The target is a carrier domain-containing protein from Psychrobacter.

Target sequence: MTHEKIMKLVANTIEETFMVDATEVTRDTVAIDISGWDSLSHTILLSNIEDQLDQTLDLEELDFKNVGDLVDFIIKQVNSSL

Starting nanobody, numbered sequentially along its chain: QVQLVESGGGSVQPGESLRLSCQASGRSISNLVMAWYRQAPGKQRELVARILPAGGTRYGDSAWGRFTISRDNTRNTVYLQMTSLNVEDTAVYYCNGLLVEQGEGITIRAYWGRGTQVTVSS

The predicted pose of the binder on its target:
């Protein structure tokens, strides 16, 4: 999948999980700026992303500062499963 | 620090069942993402099952329909119930715990047990 498709999927999932506007989500968006995004709800977000991907993510490799890092991680995971 | 110790492995025949346990110490598992991985000789480590703090579960393709992950937060223990075992399930099974922390970003710290051997043979 392309970066554009993964970015859109992630932004839409953030919108659904935290009730925010997906069009305001960019690569530079950080978790602390989105109400309701904390350590516990992050696990829920990842599970929602997995549901949209129909693919399990290997979470142990994830350290990220912003949405862009999350998108890049997902791209890596999707591409390595091919 | 989190320490994870697996138990319940052993040798069984095809079609039989085993229950693996993972005892955690140092931290409560109630806020950890807990998982079982396995590694067979000559293969890469693969996810078997994962359970989120909120209780949601996810299974690897090899485990689908046959294995069940569960947690008991009061005993600080995670289980893997394995049924209908076959030779291809022979592997070392590892307990894994992930601590998700929020600061400026999201950081995941991984903890691993030493593994328990499961051998399925006739």

All structures and binding outcomes here are computational estimates, and none has been measured.

What happens when the binder's CDR2 takes Y to Q at position 59?

Result: The substitution is computed to be neutral, and the starting design stays. Tyrosine has no lasting contact and glutamine only grazes target T56, so this position seems peripheral.

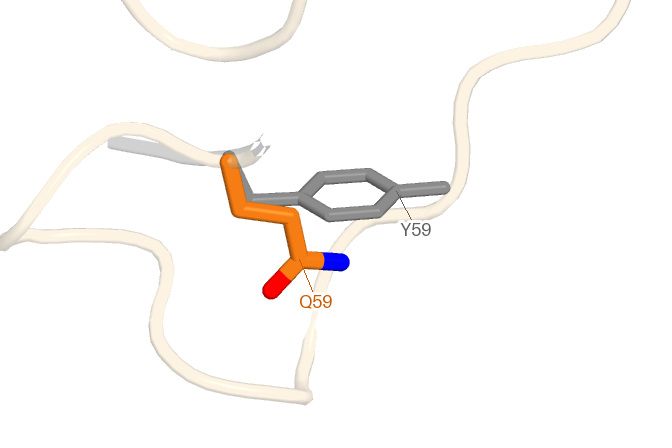
Y to Q at position 59, with no target residue near enough to draw; close-ups show old side chains in gray, new ones in orange and target residues in blue. In every panel, a dashed line is a polar contact in that particular model; some don't hold up in repeat predictions, and the text doesn't count them.

How does the neighboring substitution, R to I at position 58, fare?

Result: It is computed to be strongly unfavorable and is dropped. Arginine forms salt bridges with target E50 and D51, hydrogen-bonds to the S47 backbone and rests against T56. The variant cannot be placed reliably on the target, plausibly because isoleucine offers this acidic patch neither charge nor side-chain hydrogen bonds.

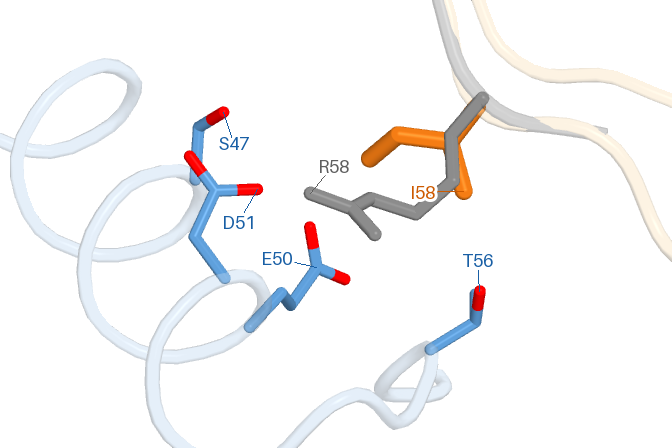
R to I at position 58, overlaid on the earlier pose beside target S47, E50, D51 and T56.

What about V to Q at position 100, in CDR3?

Result: The computed effect is strongly unfavorable, so valine stays. It nestles against S39, H42 and T43 on a target helix. Glutamine yields no dependable binding geometry, which suggests that a longer, polar side chain fits this spot poorly.

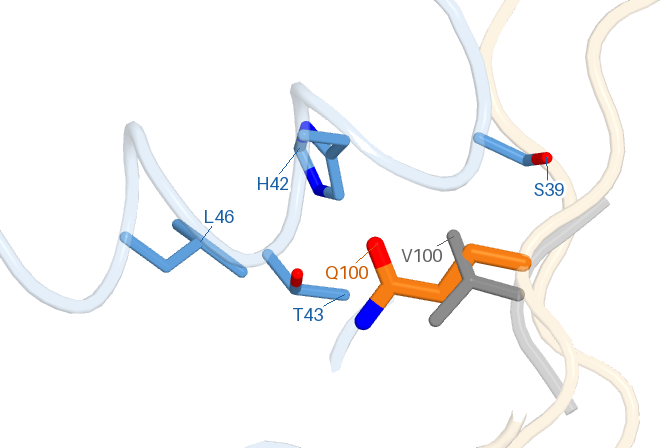
V to Q at position 100, with target S39, H42, T43 and L46.

Does E to F at position 104, also in CDR3, make a difference?

Result: The variant is computed to be about equivalent and is not kept. Glutamate brushes target K65, whereas phenylalanine finds a hydrophobic partner in V30. Binder R58 gains a hydrogen bond to target T56 and binder A110 meets target E60, but binder L47 leaves T56. These shifts may cancel.

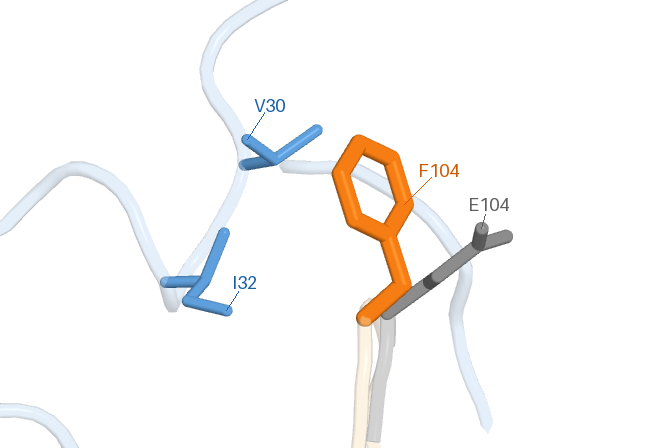
E to F at position 104, with target V30 and I32.

What follows from pairing P to S at position 53 with G to M at position 105?

Result: The pair is computed to be unfavorable and is discarded. In CDR2, proline lies against target L40 and T43; serine scarcely reaches L40, and neighboring binder L52 loses T43. Methionine adds CDR3 packing against target D63 and K65. The losses on the helix may outweigh that gain, though neither substitution is tested alone.

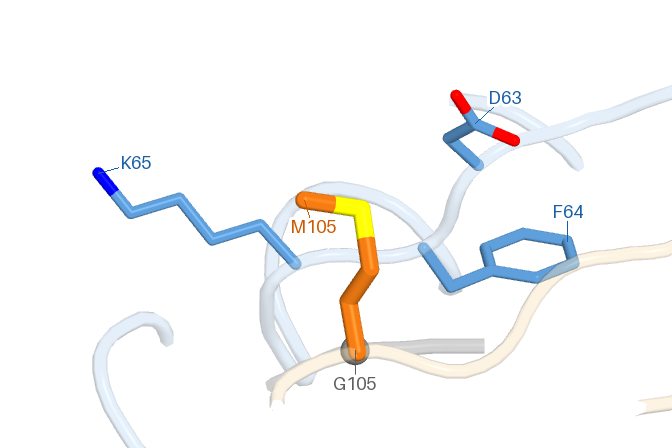
G to M at position 105, with target D63, F64 and K65.

How does CDR2 respond to L to I at position 52 plus R to W at position 58?

Result: This variant is computed to be strongly unfavorable and goes no further. Leucine originally touches target T43 and arginine pairs with E50 and D51, but the new contacts cannot be predicted with confidence. Losing the charge is a likely cause, as with isoleucine at 58, although position 52 may contribute.

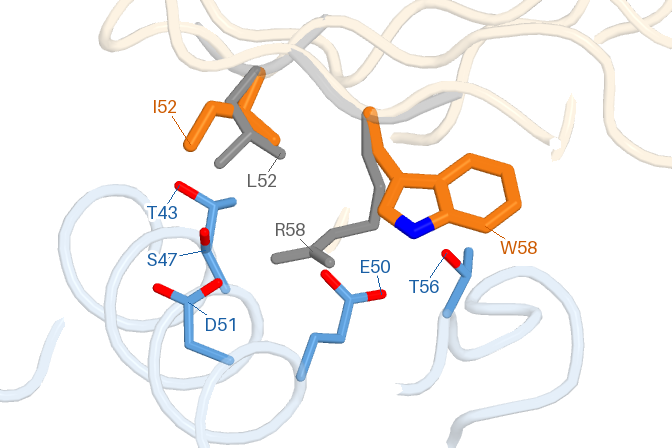
L to I at position 52 and R to W at position 58, overlaid on the earlier pose beside target T43, S47, E50, D51 and T56.

What does E to G at position 101 do in CDR3?

Result: It is computed to be unfavorable, so glutamate remains. That side chain only skims target S39, yet the variant has no convincing placement. The contacts do not explain this; glycine may make the loop too flexible.

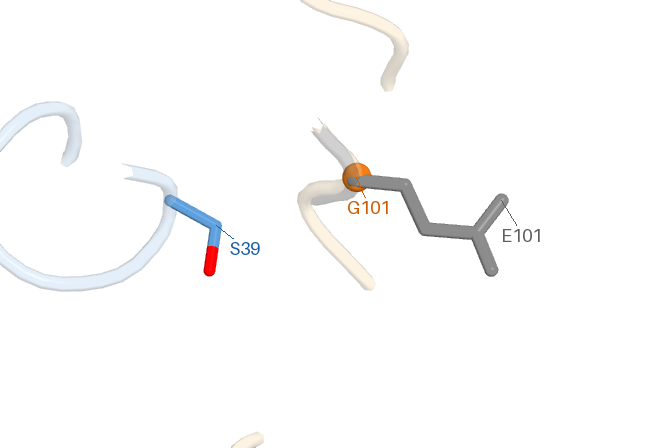
E to G at position 101, with target S39.

What comes of L to Y at position 52?

Result: The substitution is computed to be favorable and gives the best design so far. Leucine reaches only target T43, while tyrosine spans T43, L46, S47 and E50 and hydrogen-bonds to E50. A broad ring with a polar tip seems to suit this partly polar helix face. Binder R58 also shifts, trading its salt bridge with target E50 for one with D54 and meeting Q55.

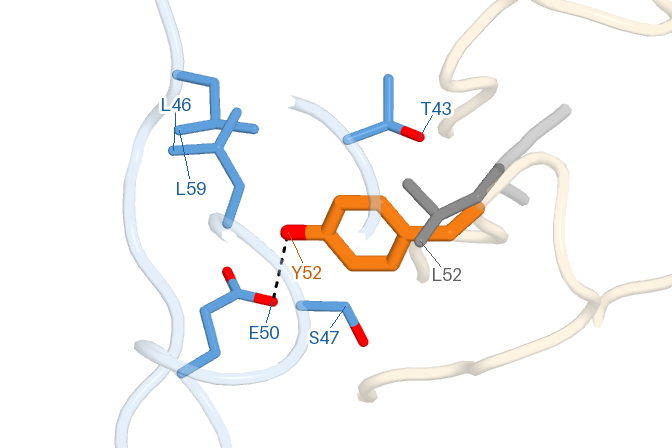
L to Y at position 52, with target T43, L46, S47, E50 and L59.

With binder Y52 in place, how do N to K at position 31 and R to N at position 50 fare?

Result: Together they are computed to be strongly unfavorable, and neither is kept. In CDR1, lysine gives up only a faint touch on target L40. In CDR2, arginine's salt bridge with target E50, hydrogen bond to the L57 backbone and packing against L59 shrink to asparagine's hydrogen bond with E50. That loss of charge and reach is the likelier cause.

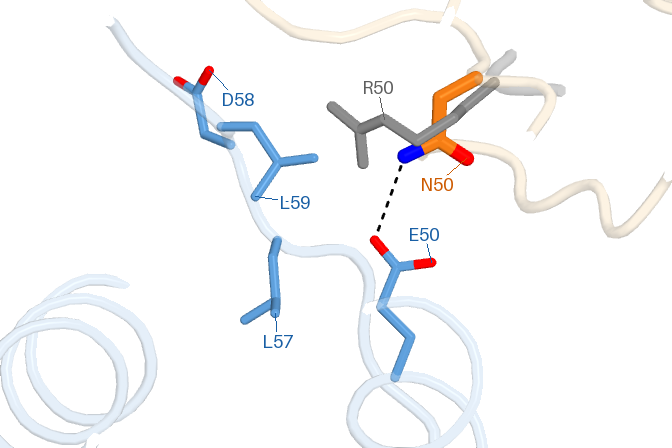
R to N at position 50, with target E50, L57, D58 and L59.

What is the effect of R to L at position 58?

Result: Leucine is computed to be unfavorable, and arginine stays. In the best design so far, arginine forms salt bridges with target D51 and D54 and hydrogen-bonds to the E50 backbone. Leucine retains only packing against T56, and binder Y52 stops resting on target E50. Hydrophobic contact apparently cannot replace the charged network.

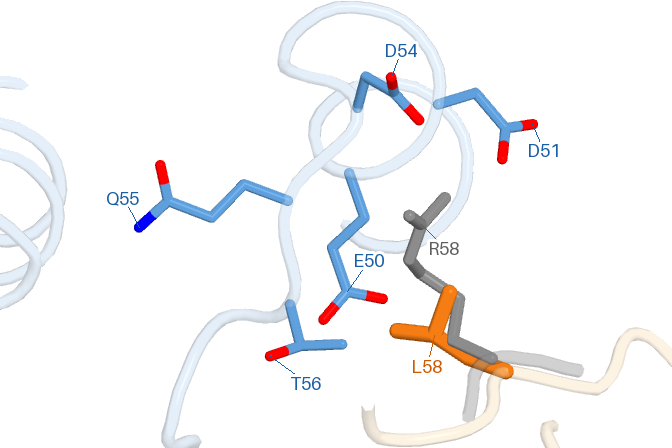
R to L at position 58, with target E50, D51, D54, Q55 and T56.

What if R to N at position 58 comes with A to L at position 110?

Result: The combination is computed to be strongly unfavorable and is set aside. Asparagine hydrogen-bonds to target E50 and touches T56 but forms no salt bridges. In CDR3, leucine preserves alanine's contacts with target E61 and adds E60, so the missing charge at 58 is the more plausible explanation.

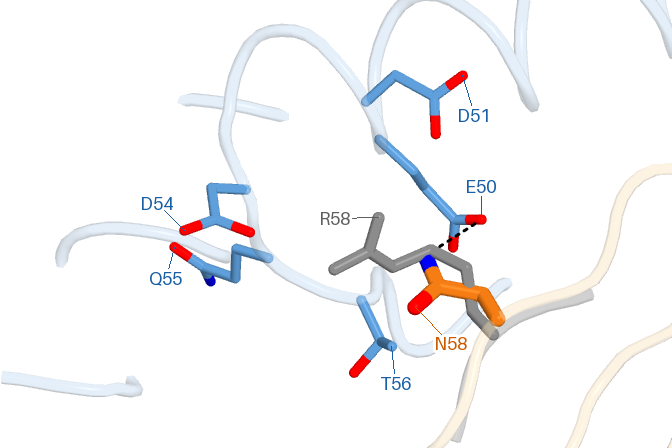
R to N at position 58, with target E50, D51, D54, Q55 and T56.

How does CDR3 take I to S at position 106 alongside I to V at position 108?

Result: The computed effect is neutral, and both isoleucines stay. Serine loses target A31 but hydrogen-bonds to H42 and keeps the backbone pairing with F64. Valine leans on target L62, without isoleucine's backbone hydrogen bond there or its contact with F64. New contacts, including binder A54 against target I44, may offset the losses.

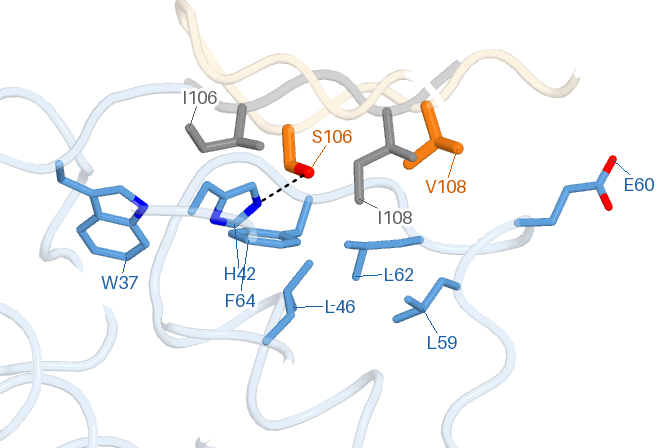
I to S at position 106 and I to V at position 108, with target residues including W37, H42, L62 and F64.

What about R to L at position 50 combined with I to H at position 106?

Result: This pair is computed to be strongly unfavorable and is rejected. No trustworthy arrangement of the complex emerges. Leucine cannot reproduce arginine's salt bridge with target E50, and histidine may fit poorly where isoleucine meets A31, H42 and F64. Their shares cannot be separated.

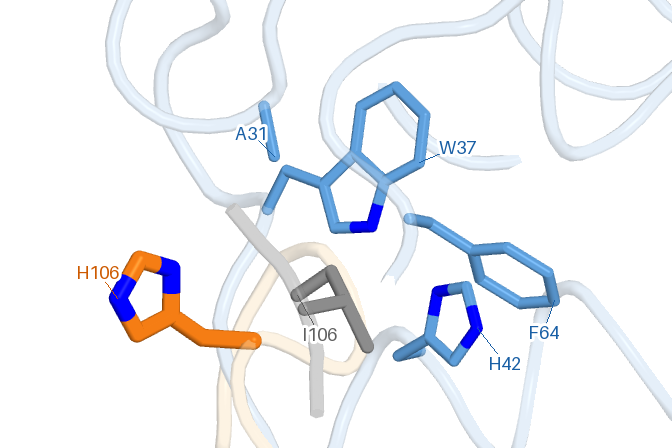
I to H at position 106, overlaid on the earlier pose beside target A31, W37, H42 and F64.

Where do Y to L at position 52 and R to G at position 109 lead?

Result: The variant is computed to be unfavorable and is not adopted. Leucine again reaches only target T43, and binder R58 swings from target D54 back to E50. Arginine at 109 in CDR3 merely grazes target E61, and glycine makes no lasting contact. Undoing the earlier tyrosine gain probably explains much of the decline.

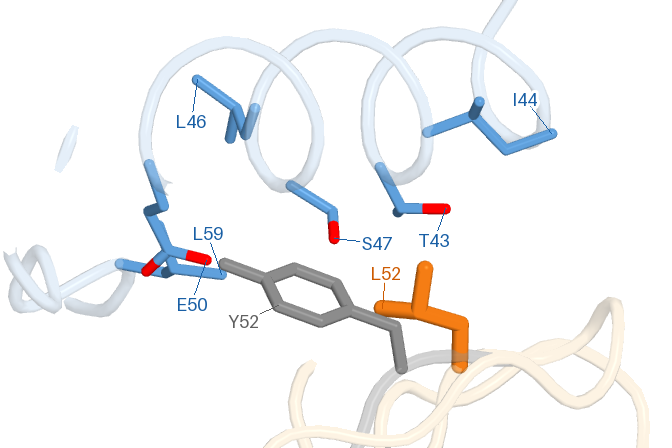
Y to L at position 52, with target T43, I44, L46, S47, E50 and L59.

How does Y to Q at position 52 compare?

Result: Glutamine is computed to be strongly unfavorable, so tyrosine is retained. The new side chain hardly reaches target T43 and S47 and lacks the hydrogen bond to E50, while binder R58 loses target D54 and Q55. Polarity alone seems insufficient without a side chain that covers the helix.

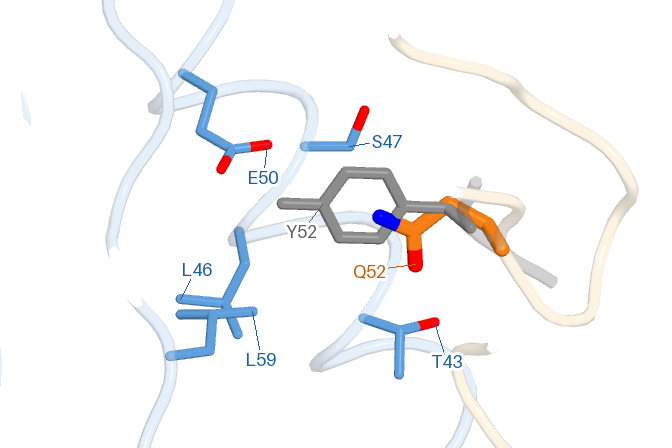
Y to Q at position 52, with target T43, L46, S47, E50 and L59.

What happens with I to M at position 106 and I to L at position 108?

Result: The pair is computed to be favorable, and both join Y52 in the best design so far. Methionine leaves the side of target F64 and A31 to lie along W37, D38, S39 and H42, still pairing with the F64 backbone. Leucine keeps isoleucine's contacts with target L62 and F64. Methionine's flexible reach may outweigh losses elsewhere, including binder A110's backbone hydrogen bond to target E61, but neither substitution can be credited alone.

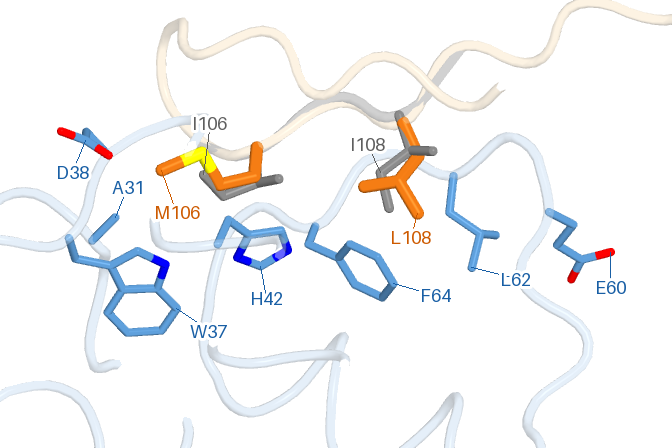
I to M at position 106 and I to L at position 108, with target residues including W37, D38, H42, L62 and F64.

What do N to F at position 31 and L to I at position 98 bring?

Result: They are computed to be favorable, and both are carried forward. Phenylalanine loses asparagine's faint touch on target L40, and isoleucine in CDR3 sits against target L59 as leucine does. Binder A110 regains its backbone hydrogen bond to target E61, but the substituted residues' own contacts do not explain the gain.

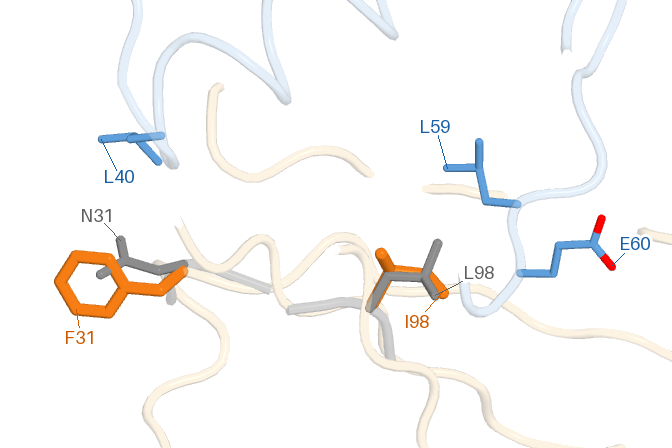
N to F at position 31 and L to I at position 98, with target L40, L59 and E60.

The best design overall carries F31, Y52, I98, M106 and L108. It is computed to be far more favorable than the start, with a confidently predicted interface.

Final sequence: QVQLVESGGGSVQPGESLRLSCQASGRSISFLVMAWYRQAPGKQRELVARIYPAGGTRYGDSAWGRFTISRDNTRNTVYLQMTSLNVEDTAVYYCNGILVEQGEGMTLRAYWGRGTQVTVSS

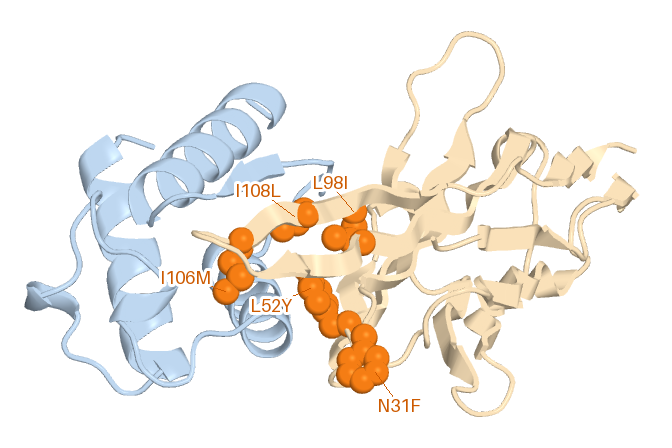
The final complex, with the target pale blue, the binder pale orange and side chains that differ from the start as orange spheres.

Against this target, the predictions favor arginines at binder positions 50 and 58, facing the acidic patch of target E50, D51 and D54. Beside them, tyrosine is preferred at binder position 52, where it covers the helix and hydrogen-bonds to target E50. Compact nonpolar residues, binder P53 and V100, meet the same helix further along.

In CDR3, the predictions favor hydrophobic side chains at 98, 106 and 108, with the latter two pairing backbone to backbone with target F64 and L62. These preferences come from paired substitutions, and serine at 106 with valine at 108 is tolerated. For predicted binding, avoid removing either arginine, replacing the tyrosine with leucine or glutamine, or placing glutamine at 100 or glycine at 101.